Engineer: The target is a hydrolase from [Eubacterium] brachy: MNEMKKLFNKKEIVAVSLDMQGSLMSAVHNGEFMKQRAIKFFKSLGVLDVPILVTQQYTKGLGMTDEDVKAAIKDFSYIDKTSFSCVKNSEFMQALKSTGRKRVVLTGMETHICVLQTAMDLLDEGYEVYIVEDCTSSRAKIDKKVAIERMFSEGVKVATYESILFECLGCAGSDEFKQISKIIK

The starting nanobody, numbered sequentially like the target, is: QVQLQESGGGLVQPGGSLTLSCAASGYDFKILHTGWFRQAPGKENEGVAAIDIRDGSTTYADSVKGRFTISRDNAKDTVYLRMNSLKPEDTAIYYCASYIRSRKSQRALVYWGQGTQVTVSS

Computed backbone of the complex, before any changes:
Amino acid sequence: MNEMKKLFNKKEIVAVSLDMQGSLMSAVHNGEFMKQRAIKFFKSLGVLDVPILVTQQYTKGLGMTDEDVKAAIKDFSYIDKTSFSCVKNSEFMQALKSTGRKRVVLTGMETHICVLQTAMDLLDEGYEVYIVEDCTSSRAKIDKKVAIERMFSEGVKVATYESILFECLGCAGSDEFKQISKIIK
Amino acid sequence: QVQLQESGGGLVQPGGSLTLSCAASGYDFKILHTGWFRQAPGKENEGVAAIDIRDGSTTYADSVKGRFTISRDNAKDTVYLRMNSLKPEDTAIYYCASYIRSRKSQRALVYWGQGTQVTVSS
């Protein structure tokens, strides 16, 4: 079946902040909720030294990643794209491959467009793919719901941001645990 | 502009060792992570090892785990790949690739070196 451990190891994962630009975020369902969850997630990933790849759709026209999200990402950088799937962008794929990481954790917008297409293409490339359900959204609830169902049926795994963090921590009491507990609260 | 230069390749007998280096030069850059890749004749490019420049954390392909060690010297903007217990199947052109952002714009790109040949044969 599988030889890898079922629980997350912080050294095996790479996260993606997918098109979390301010202009798009104001339009999605539950955008503020998603944004606050993403901020906590990205800050905590910084504590764990998990790399975060950031994409921006058509930056010239749609602008930069939301300022609060950007501030939550250590050593912020971005890859500009016009394709919906990040995999269709050669800079993204080269950046991903150069991390050496095999577990890809997706956040961002829109769940049924860029996130869905990226997830499908990453599965085809042989990656283990997770979607962070509470860190993704679409303009309409139904589009997100159906997209999640489709991704799950194709082998994408579903998680929430806090579950991932606690799997990476493994126990209470560490310095990382104390830092992340403050961020979450 | 940023340039990456590999060095340290060569001919070695099975069981031998080599250390490759990947040096970055240029201006207005910050390296985020670096991977080593290799391409054997007639085969696809495969990832060998990677290092996150910030904290030094590493990953390795199963085929090289325990034999290869990736490390960094941030003062020199240089990443190393120490290869021990070399086998004929390690013969390939080795490339480094670095994910590098502009300090000004924060836009990031991947830069590749020119490659260095490693040949393991008796």

Analyst: All structures and binding effects here are model predictions, so experiments might show something different.

Engineer: If we change the binder's H to I at position 33, D to S at 52 and R to K at 54, do we lose affinity?

Analyst: Yes, predicted affinity falls sharply. In CDR1, H33 hydrogen-bonds to target S98 and the backbone of A95, which isoleucine's side chain cannot do. In CDR2, D52 makes little contact and R54 rests against target D75. Losing histidine's bonds may matter, but the variant has no reliable pose to confirm it.

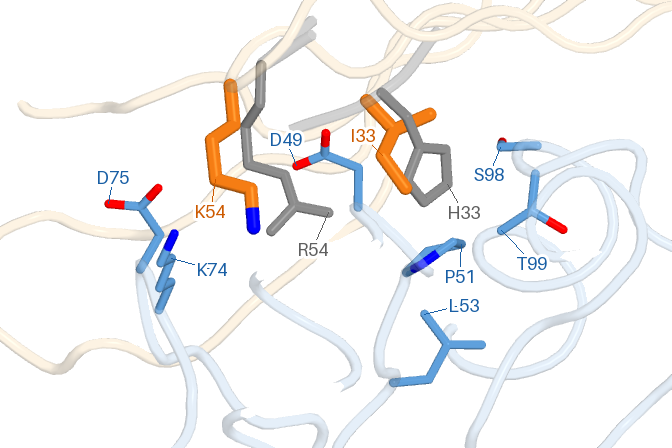
H to I at position 33 and R to K at 54, old side chains gray and new orange, with target residues including D75 and S98 in blue. These views use one predicted model apiece and draw its polar contacts as dashes; the text goes by what most predictions agree on, which may be fewer bonds.

Engineer: Is A to L at position 50, with S to R at 57 and L to Y at 109, an upgrade?

Analyst: No, a large predicted downgrade. In the baseline, A50 sits against target T99, S57 hydrogen-bonds to target R101, and CDR3's L109 touches target E91. All three replacements add bulk, so crowding is plausible, though the new contacts are uncertain.

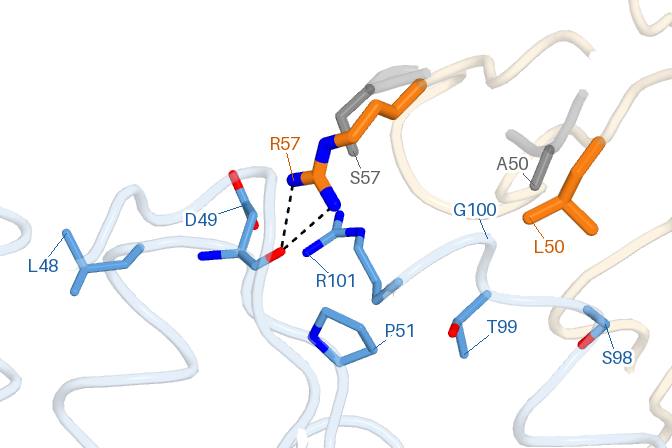
S to R at position 57 and A to L at 50, with target D49, T99 and R101.

Engineer: Is binding enhanced by D to E at position 55 and R to K at 103?

Analyst: Yes, predicted binding is enhanced, and this becomes the baseline. Binder E55, like the aspartate before it, lies against the similarly negative target D49, while position 103 has no lasting contact either way. Binder R54 now also touches target K74, but the contacts don't clearly explain the gain.

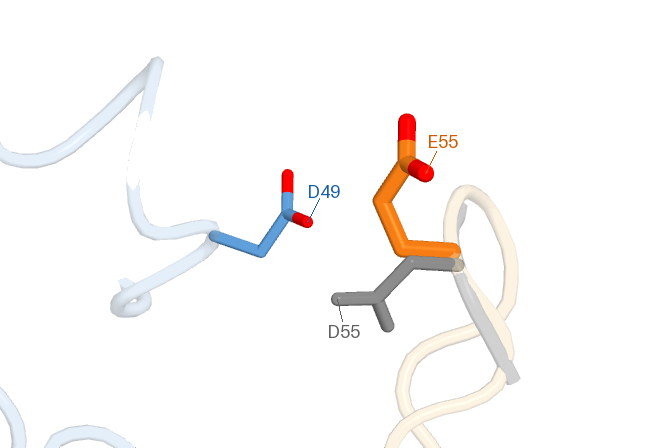
D to E at position 55, with target D49.

Engineer: Where does G to S at position 35, with A to D at 108, stand against the baseline?

Analyst: Far behind in predicted binding, with no dependable pose. Binder G35 only grazes target S98, while A108 pairs backbone to backbone with Y78 on a target strand. A charge beside that pairing may be costly, as may a side chain at 35.

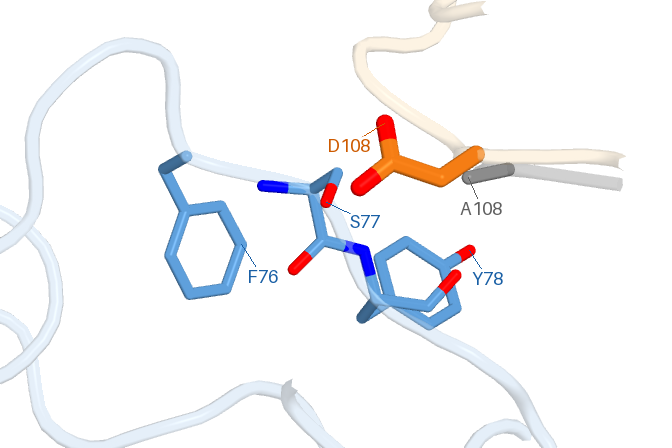
A to D at position 108, overlaid on the earlier pose, with target F76, S77 and Y78.

Engineer: Would you keep or drop S to R at position 57, R to S at 101 and L to I at 109?

Analyst: Drop it; predicted binding suffers badly. Binder R57 gains a salt bridge to target D49 and a hydrogen bond to the L48 backbone, but loses serine's bond and brings positive charge near target K10 and R101. Binder S101 gives up arginine's bond to the target's F76 backbone, while I109 still touches target E91. Repulsion may outweigh the new bonds, though no replacement is isolated.

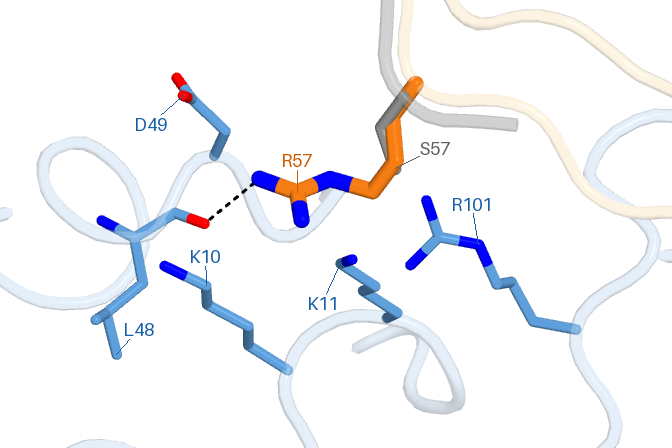
S to R at position 57, with target K10, L48, D49 and R101.

Engineer: Do S to A at position 57, R to W at 107 and V to M at 110 make a better binder?

Analyst: No, a much worse one is predicted, and its placement is unclear. Alanine cannot keep serine's bond to target R101. In the baseline, R107 leans on target Y78, and V110 fits against Q94 and A95 on a target helix, where the longer methionine might fit poorly.

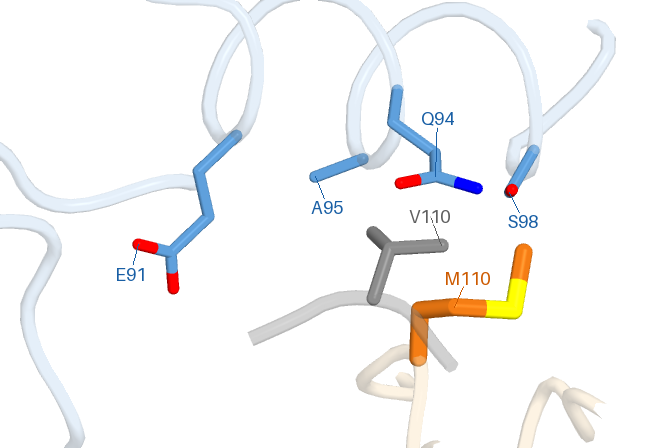
V to M at position 110, with target E91, Q94 and A95.

Engineer: If we make R to N at position 54, S to Q at 57 and Y to V at 99, do we lose affinity?

Analyst: Yes, modelled affinity falls steeply. Binder N54 loses the salt bridge to target D75, though Q57 keeps the bond to target R101. In CDR3, Y99 spans target L53, I79 and A95, whereas valine reaches only A95. Binder H33 also loses its hydrogen bonds, so several anchors seem to loosen together.

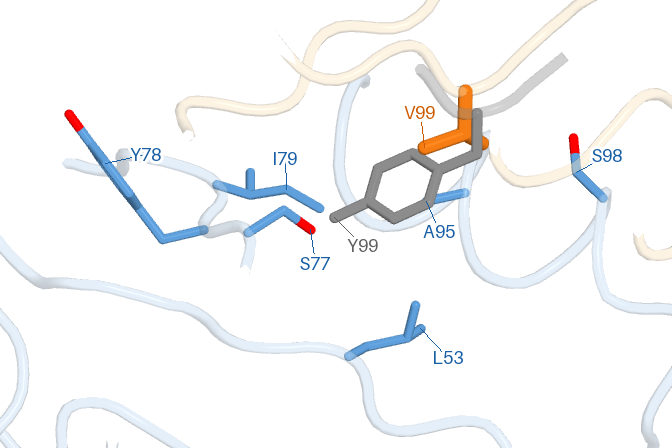
Y to V at position 99, with target L53, I79 and A95.

Engineer: Is D to G at position 28, with R to K at 101 and L to S at 109, an upgrade?

Analyst: Yes, a predicted upgrade, and the new baseline. Binder position 28 makes no stable contact before or after. K101 preserves arginine's bond to the target's F76 backbone and its contact with S77. Binder S109 largely lets go of target E91, while T59 gains contact with target G100. These small shifts leave the cause unclear.

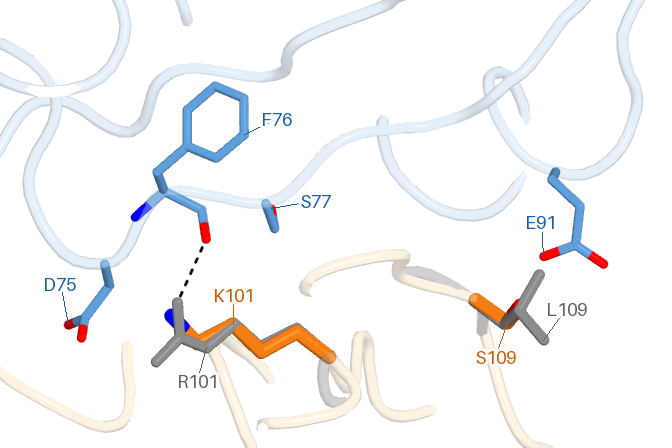
R to K at position 101 and L to S at 109, with target F76, S77 and E91.

Engineer: Is binding enhanced by R to N at position 54, S to I at 105 and R to F at 107?

Analyst: No, predicted binding is greatly diminished. Neutral asparagine cannot keep R54's salt bridge to target D75. Binder S105 brushes target Y78 and R107 lies against it, but without a trustworthy pose, the effect of their hydrophobic replacements is unknown.

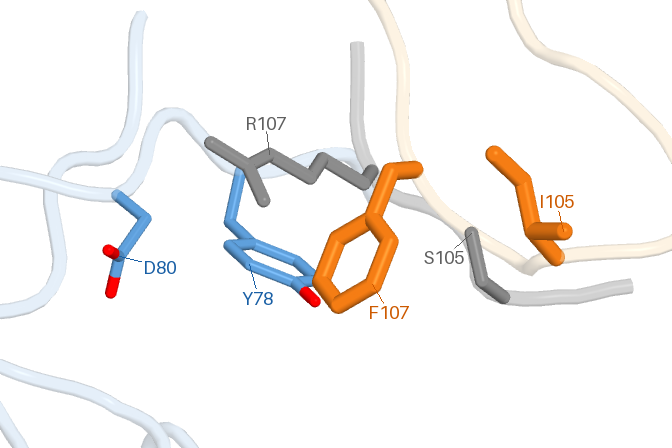
R to F at position 107 and S to I at 105, overlaid on the earlier pose, with target Y78 and D80.

Engineer: Where does K to G at position 101 stand?

Analyst: Level in predicted binding, so the baseline stays. Glycine loses the bond to the target's F76 backbone and most contact with S77. Those contacts appear dispensable, or are offset by new ones such as binder Q106 against target Y78.

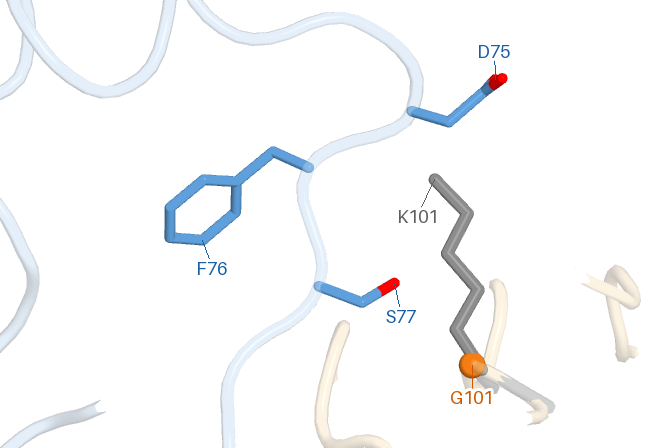
K to G at position 101, with target F76 and S77.

Engineer: Would you keep or drop D to F at position 52?

Analyst: Keep it as the baseline; predicted binding improves. Aspartate hardly reaches target D49, whereas phenylalanine nestles against target P51, T99 and R101. Covering their nonpolar portions probably explains the gain, even though binder T59 and Q106 lose hydrogen bonds to the target's T99 backbone and K70, respectively.

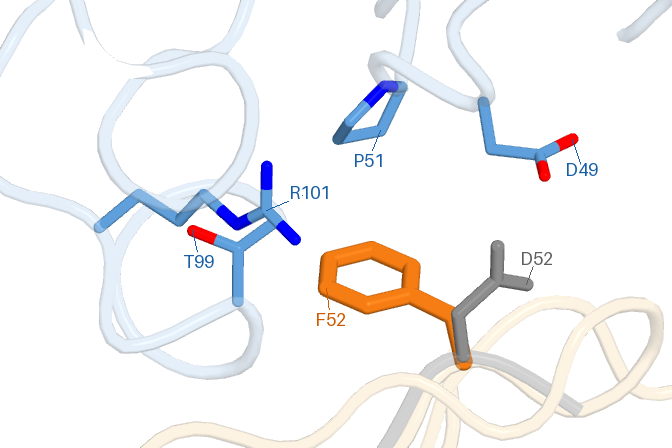
D to F at position 52, with target P51, T99 and R101.

Engineer: Do T to I at position 34 and A to M at 108 make a better binder?

Analyst: No, a far worse one, by prediction. Binder I34 loses a faint contact with target S98. M108 keeps the backbone pairing with target Y78 and reaches I79. Elsewhere, binder T59 and Y99 gain hydrogen bonds, but L32 leaves target D75, and H33 loses its bond to target A95 and its packing against S98. The added bulk may displace CDR1.

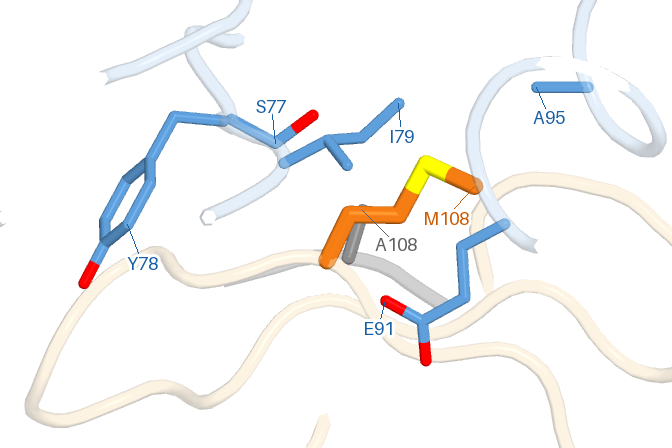
A to M at position 108, with target Y78, I79 and A95.

Engineer: If we make F to L at position 52, A to T at 97 and V to K at 110, do we lose affinity?

Analyst: Yes, expected affinity drops heavily, and no convincing pose emerges. Leucine removes the ring beside target P51, threonine adds bulk where alanine skims target S98, and lysine puts a charge where valine meets target Q94 and A95. Any of them could contribute.

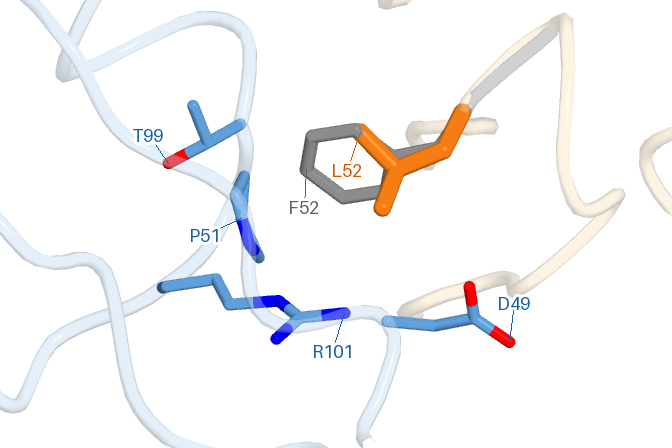
F to L at position 52, overlaid on the earlier pose, with target P51, T99 and R101.

Engineer: Is A to K at position 50, with S to R at 57, an upgrade?

Analyst: No, a severe predicted downgrade. Long, positive side chains replace small ones beside target T99 and R101. Crowding and repulsion from that arginine are plausible, but the variant's placement is unresolved.

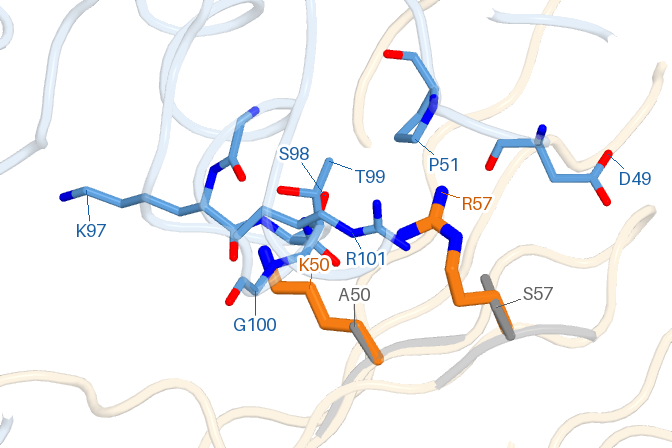
A to K at position 50 and S to R at 57, overlaid on the earlier pose, with target T99 and R101.

Engineer: Is binding enhanced by K to G at position 101 and Q to R at 106?

Analyst: No, predicted binding is essentially unaltered, and the baseline stays. Binder R106 retains glutamine's packing against target F76 and Y78 and its backbone pairing with Y78. It also takes over the bond to the F76 backbone that G101 gives up, with no evident net benefit.

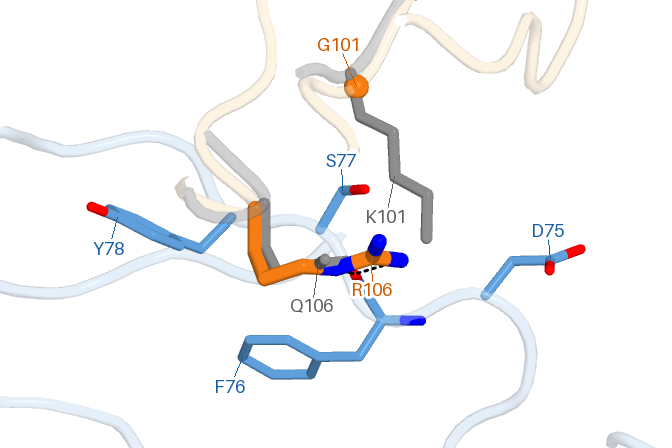
Q to R at position 106 and K to G at 101, with target F76, S77 and Y78.

Engineer: Where does L to A at position 32, with T to W at 59, stand?

Analyst: Behind the baseline in predicted binding. Binder W59 stays against target G100 and adds a bond to its backbone, but A32 no longer reaches target D75. Binder R54 leaves target K74, and K101 shifts its bond from the target's F76 backbone to that of D75. The lost packing may outweigh the added bond.

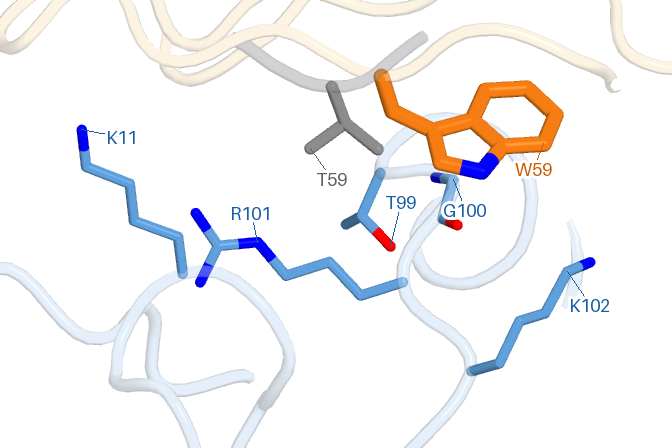
T to W at position 59, with target T99, G100 and R101.

Engineer: Which design is best overall?

Analyst: The one carrying G28, F52, E55, K101, K103 and S109. It is predicted to bind far better than the start, with a confidently modelled interface: QVQLQESGGGLVQPGGSLTLSCAASGYGFKILHTGWFRQAPGKENEGVAAIFIREGSTTYADSVKGRFTISRDNAKDTVYLRMNSLKPEDTAIYYCASYIKSKKSQRASVYWGQGTQVTVSS

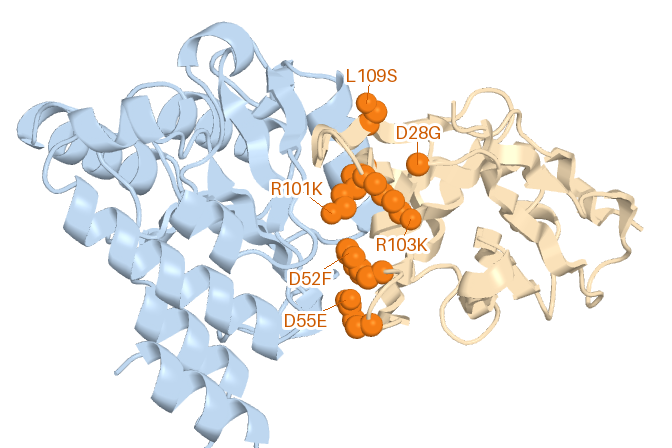
The final complex, target pale blue and binder pale orange, with side chains that differ from the start as orange spheres.

Engineer: What does this target want from a binder?

Analyst: The predictions favor an aromatic ring at binder position 52 against target P51, T99 and R101, the only gain traced to a single replacement. They also favor keeping Y99 across target L53, I79 and A95, hydrogen-bonding H33 and compact V110 on the target helix, and positive K30 and R54 beside target D75. Binder positions 106 and 108 hold target Y78 through their backbones, while the side chain at binder 101 appears optional.

They lean against bulk or charge at binder positions 50, 108 and 110, and against replacing S57, whose small polar side chain suits target R101. Those cautions are tentative, since each comes from replacements made in combination.